Researcher: The target is a DUF937 domain-containing protein from Acetobacter, possibly just one domain of it: MSEFFQNILGKVGSVLGVDAQNAIQQQVQTWLQPQNVQALLDKADQAGLGDKVRSWVSQSGNLPVTPDEIHDILGSGAVHDLVERTGLPADSVLSALAHFLPAAVNAKTPDGVLPATPEKSA

The starting nanobody, numbered sequentially, is: QVQLVESGGGLAKPGGSLRLSCVATGTFSNYNGMGWYRQAPGKDRELVAEIYRNGNPYYADSVKGRFTISRDDAKNAVYLQMSDLKSEDTAVYYCNIEVPGDPSSPFDSEKYWGQGTRVTVSS

Structure prediction before any mutation:
């Protein structure tokens, strides 16, 4: 399981430093916790990109996503946090996430089923 | 409640320049980002540029090198300097501020939108 993530990070790591890879991995692991995954899908639906994110859960194949679309899904806050933590330009962070997030979601959902849905208060 | 008022739109020639302004009024203490989206006829609204709280900017690929975002914290204002304008920049431009929501959720936030300012680029 962690070997899969290390393979993804290895591909991204040729562009990013080790500290940036670790920060991105840690943040994505937080986003993929059961209490957060439904919120991610809700954000994707609000951006009109829900079908792409759901494809990452399926066994049939991942639809690709652009850095701009990743920004639309995650929102300014999540992007801001990673930009601040990594010290990298936002487009470098978003390009890395465009490769890493689909694969990470797919790996965390081997049965094609999302983790438990948390309640969200408005 | 936050209200956003855009200004600076209008008609420009290709290669020309416009400067968009947006002033936020109302009560808010911080934000995740301030910026500009645009919507061309028949298309979805898309991000153009954003400036994060730490001053780091983000630009969509289509405007990199041509547009510059800046802010004036004393006025709660954000600006978009648009240069080397092209016909594909024709759209309604919307000011946006995103503020944090519930801190227990990593994606929770609220977005505030202006009414939009029209930019038309034609020869």

Modeller: All structures and substitution effects here come from computer predictions rather than measurements.

Researcher: The first round changes the binder's Y to R at position 58, in CDR2, and E to D at 98, in CDR3. True or false: predicted binding is weaker than the parent's.

Modeller: False; it is roughly equal. Y58 hydrogen-bonds to target D68 and lies against H71, A90, D91 and L94. R58 keeps most of that packing and forms salt bridges with both aspartates. The shorter D98 still touches target S76 but loses G75 and a hydrogen bond to the S76 backbone. Gains and losses may cancel. The starting design remains the parent.

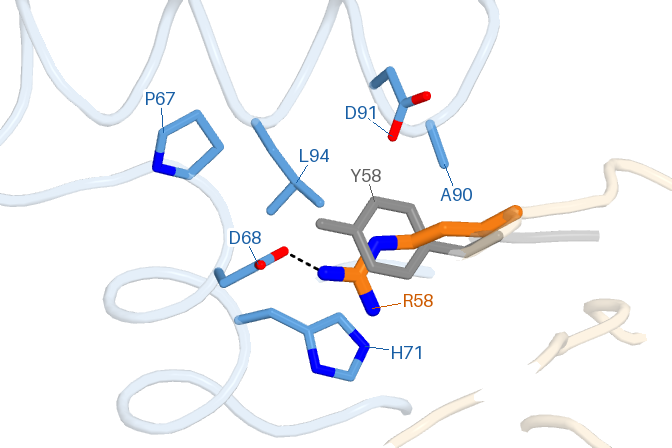
Y to R at position 58 near target D68, H71 and D91, with the old side chain gray, the new one orange and target residues blue. In every panel, a dashed line is a polar contact in that particular model; the text goes by what most predictions agree on, which may be fewer bonds.

Researcher: Does G to F at position 33, in CDR1, with E to R at 98 tend to improve or spoil binding?

Modeller: It is predicted to spoil it. In the parent, G33 grazes target S76 and E98 bonds to that residue's backbone. The variant has no reliable placement, so I can't describe new contacts. Crowding near S76 or the reversed charge could be responsible.

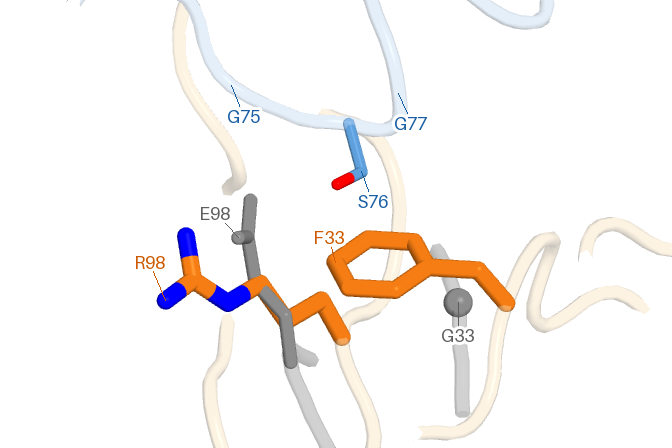
G to F at position 33 and E to R at 98, by target G75, S76 and G77.

Researcher: Could Y to G at position 58 give the binder a tighter hold?

Modeller: No, the predicted hold stays similar. Glycine gives up all of the tyrosine's steady contacts, including the bond to target D68. Evidently the ring adds little overall, despite touching so much.

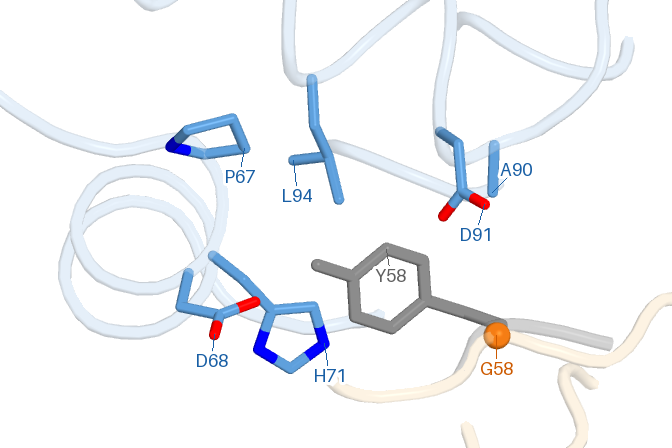
Y to G at position 58, facing target D68, H71, A90, D91 and L94.

Researcher: Take Y to F at position 52, in CDR2, with D to E at 108, in CDR3. Is it true that this binds less tightly?

Modeller: No, modelled binding is about equal. F52 loses the hydrogen bond to target H71 but still rests against S76, V79, H80 and A90, suggesting the hydroxyl is dispensable. Neither acid at 108 makes lasting contact with the target.

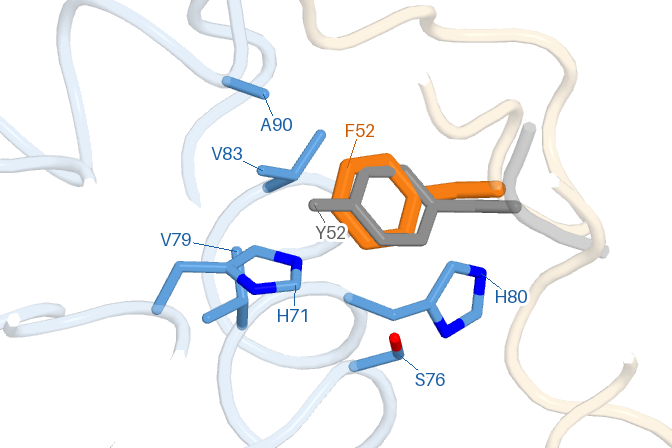
Y to F at position 52, among target H71, S76, V79, H80 and A90.

Researcher: Does G to Y at position 33, alone, help or harm?

Modeller: It harms predicted binding. Where glycine just brushes target S76, tyrosine leaves the model unable to settle on a binding arrangement. There is probably no room for a ring, which could also explain the earlier F33 result.

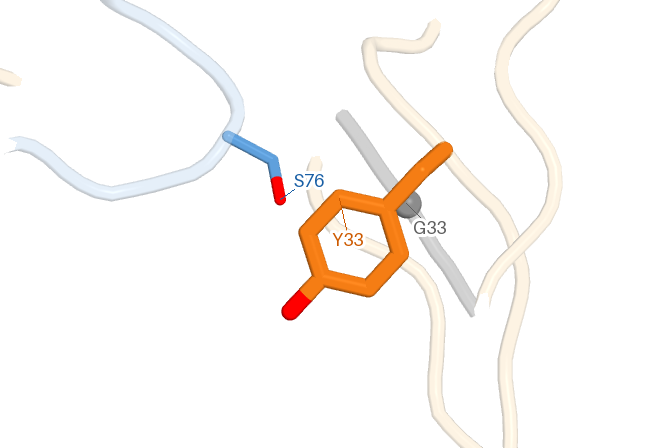
G to Y at position 33, beside target S76.

Researcher: Might N to I at position 32, in CDR1, tighten the grip?

Modeller: No, the computed grip is much the same. Isoleucine keeps the asparagine's contacts with target S76 and G77 and adds H80. However, binder Y52 and E98 lose contacts with S76, and binder D61 bonds to target D68 through backbone while bringing two negative charges close. It looks like an even trade.

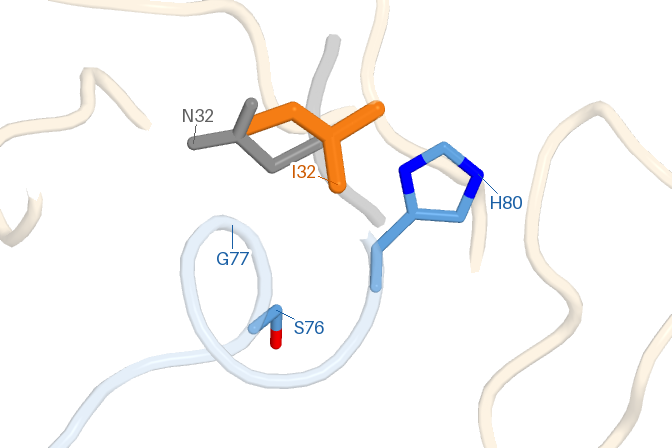
N to I at position 32, near target S76, G77 and H80.

Researcher: Now E to I at position 50 and Y to R at 52, both in CDR2. True or false: binding weakens.

Modeller: True, it is predicted to be far weaker, and no dependable complex emerges. Isoleucine cannot make E50's hydrogen bonds to target H71 and S76, while arginine puts a charge where a ring lay against V79 and A90. Either could be costly; this round cannot separate them.

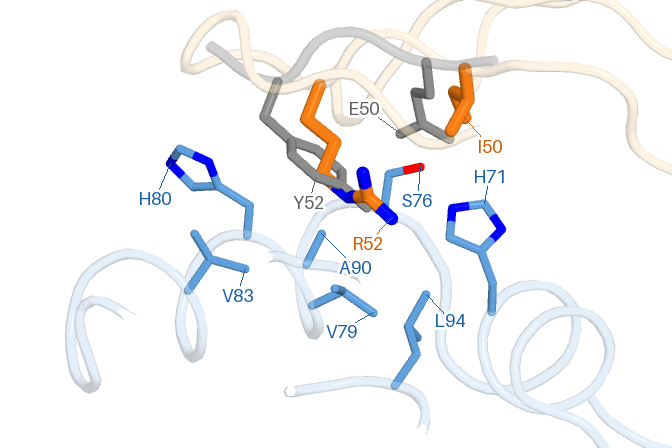
E to I at position 50 and Y to R at 52, near target H71, S76, V79 and H80.

Researcher: Which way does P to L at position 106, in CDR3, move binding?

Modeller: Neither way, by the prediction. Proline touches target W31 and N36, whereas leucine touches only N36. Binder E98 also gains a hydrogen bond to the target's G77 backbone. The proline ring seems replaceable.

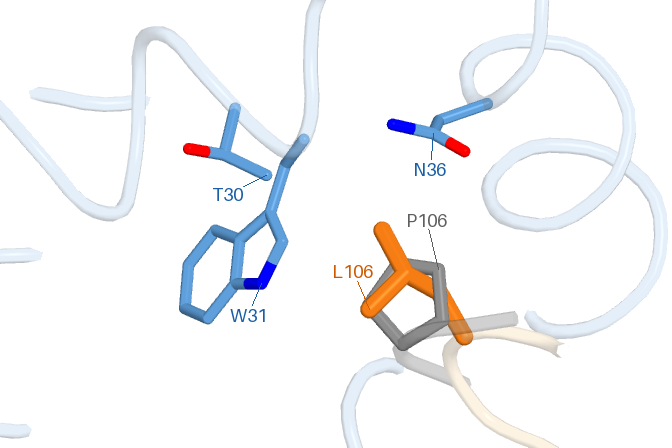
P to L at position 106, by target W31 and N36.

Researcher: Could S to V at position 109, also in CDR3, strengthen the hold?

Modeller: No, the expected hold is similar. Serine only skims target K43, and valine makes no consistent contact, so it has little hydrophobic surface to pair with. The bond from E98 to G77 appears again.

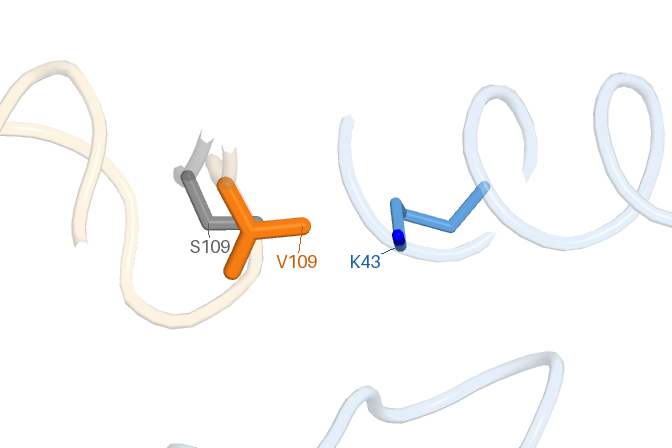
S to V at position 109, near target K43.

Researcher: Consider R to Y at position 53, in CDR2, with P to M at 106. Am I right that this binds less tightly?

Modeller: No, it is predicted to bind about equally. Y53 drops the arginine's contact with target H80, while M106 keeps W31 and trades N36 for T30. Binder Y37, N54 and E98 gain hydrogen bonds to target D72, H80 and G77 respectively, and binder N56 leaves V83. The reshuffle brings no net benefit, and the parent is still the starting design.

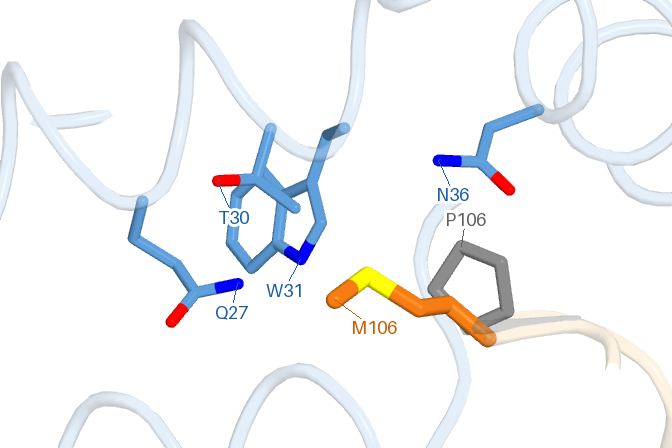
P to M at position 106, near target T30, W31 and N36.

Researcher: Does Y to L at position 58 tend to improve or spoil binding?

Modeller: It improves predicted binding and becomes the parent. Leucine gives up target D68 and H71 but keeps A90, D91 and L94. A compact hydrophobic side chain may fit the A90 and L94 patch better than long tyrosine or arginine, while glycine leaves it uncovered. E98 bonds to G77 too, but that also happens in rounds with no gain.

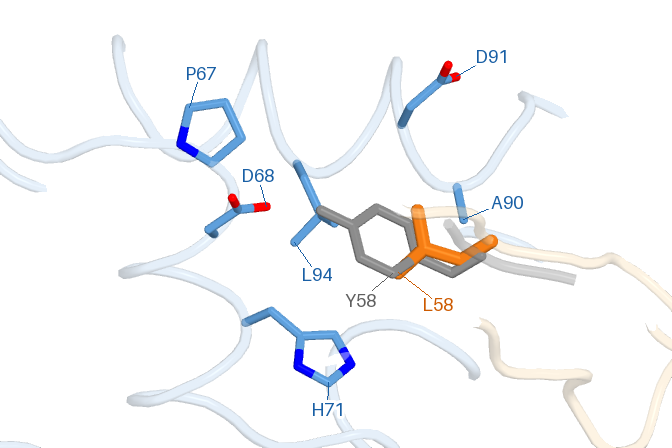
Y to L at position 58, by target A90, D91 and L94.

Researcher: On that parent, could E to D at position 98 with F to W at 107, in CDR3, give a tighter hold?

Modeller: Yes, the modelled hold is tighter, and both carry forward. W107 retains phenylalanine's contacts with target W31, A39, L40, K43 and L74, and adds packing and a backbone hydrogen bond at N36. D98 loses the glutamate's hydrogen bonds to S76 and G77 but still touches S76, to which binder K111 now bonds. The larger ring plausibly fills this mostly hydrophobic site better, though neither substitution is tested alone.

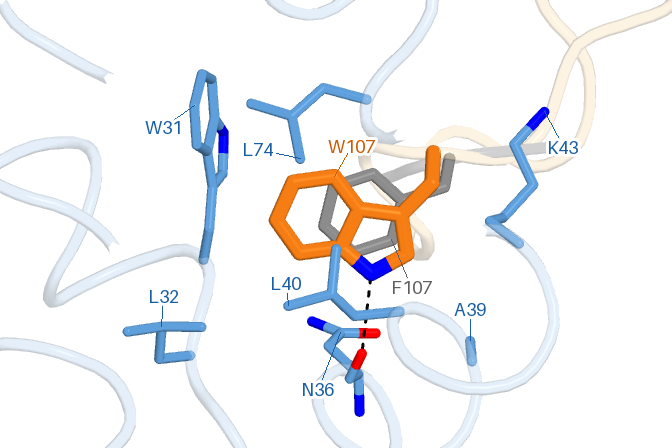
F to W at position 107, among target W31, N36, A39, L40, K43 and L74.

Researcher: Next come D to N at position 98 and W to E at 107. True or false: this binds less tightly than the parent.

Modeller: True, far less tightly in the prediction, with no trustworthy docking. D98 only touches target S76, whereas W107 covers a broad, largely nonpolar surface. Replacing that ring with a charge is the likelier cause, even with target K43 nearby, but N98 may contribute.

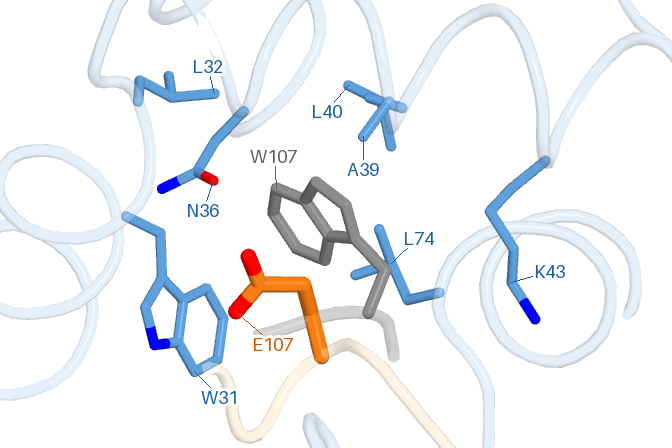
W to E at position 107, laid onto the parent's pose, near target W31, L40, K43 and L74.

Researcher: Do G to A at position 33 and N to V at 56, in CDR2, help or hurt?

Modeller: They help predicted binding, and the pair joins the parent. G33 has no steady contact in the preceding design, while A33 lightly touches target S76; a methyl apparently fits where a ring does not. V56 keeps target V83 but loses the asparagine's contact with P89 and its bonds to the L88 and A90 backbones. Binder N32 also leaves S76, and W107 loses its hydrogen bond to N36. Pairing two valines is chemically sensible, but the contacts don't clearly explain the gain or which substitution supplies it.

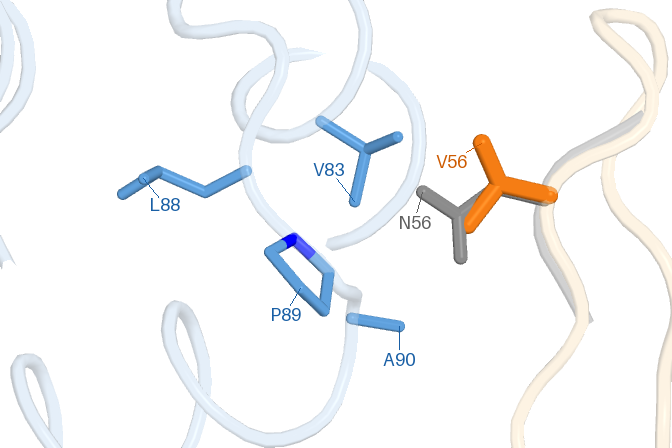
N to V at position 56, near target V83, L88, P89 and A90.

Researcher: Could Y to I at position 52 with N to A at 54, in CDR2, tighten the hold?

Modeller: No, the predicted hold is far looser. I52 keeps target H80 and reaches V83 but loses S76, V79 and A90. A54 touches E84 just as asparagine does. Binder N32 regains S76, while framework L47 comes away from H71. Since F52 is tolerated, I suspect the missing flat ring, though A54's share is unknown.

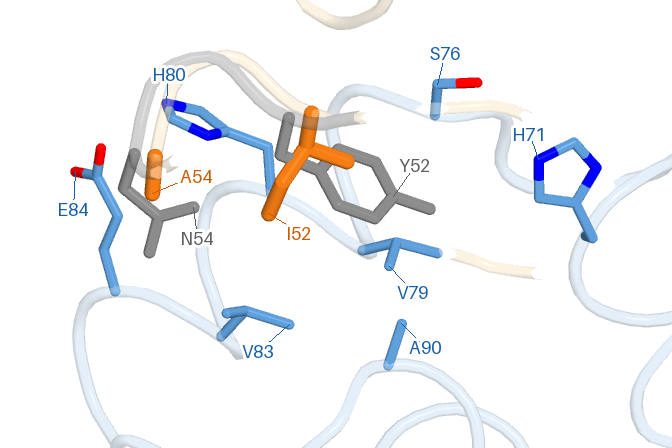
Y to I at position 52 and N to A at 54, near target V79, H80, V83 and E84.

Researcher: Which design is best overall?

Modeller: The one carrying A33, V56, L58, D98 and W107. Its predicted binding is far better than the starting design's, with moderate confidence in the interface.

Its sequence is: QVQLVESGGGLAKPGGSLRLSCVATGTFSNYNAMGWYRQAPGKDRELVAEIYRNGVPLYADSVKGRFTISRDDAKNAVYLQMSDLKSEDTAVYYCNIDVPGDPSSPWDSEKYWGQGTRVTVSS

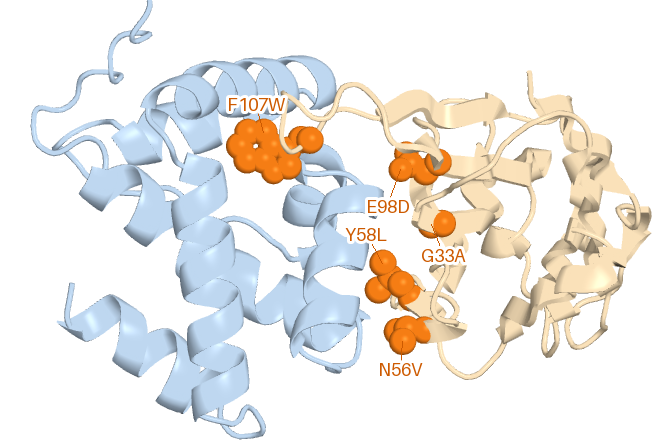
The whole final complex, with the target pale blue, the binder pale orange and side chains that differ from the start as orange spheres.

Researcher: What does this target want from a binder?

Modeller: The predictions favor two aromatic anchors on its largely helical surface: tryptophan at binder position 107 against target W31, L40 and L74, and tyrosine or phenylalanine at 52 against V79, H80 and A90. They favor leucine at 58 beside target A90 and L94, and a small residue at 33, with A33 and V56 supported only as a pair. The best design also keeps an acid at 98, E50's hydrogen bonds to target H71 and S76, and framework K64's salt bridge to target D91.

Binder positions 32, 53, 106, 108 and 109 appear tolerant of the substitutions tried, and extra hydrogen bonds do not reliably help. The predictions argue against a bulky ring at 33 and, on evidence from paired substitutions, against replacing either anchor with a charged residue or the ring at 52 with isoleucine.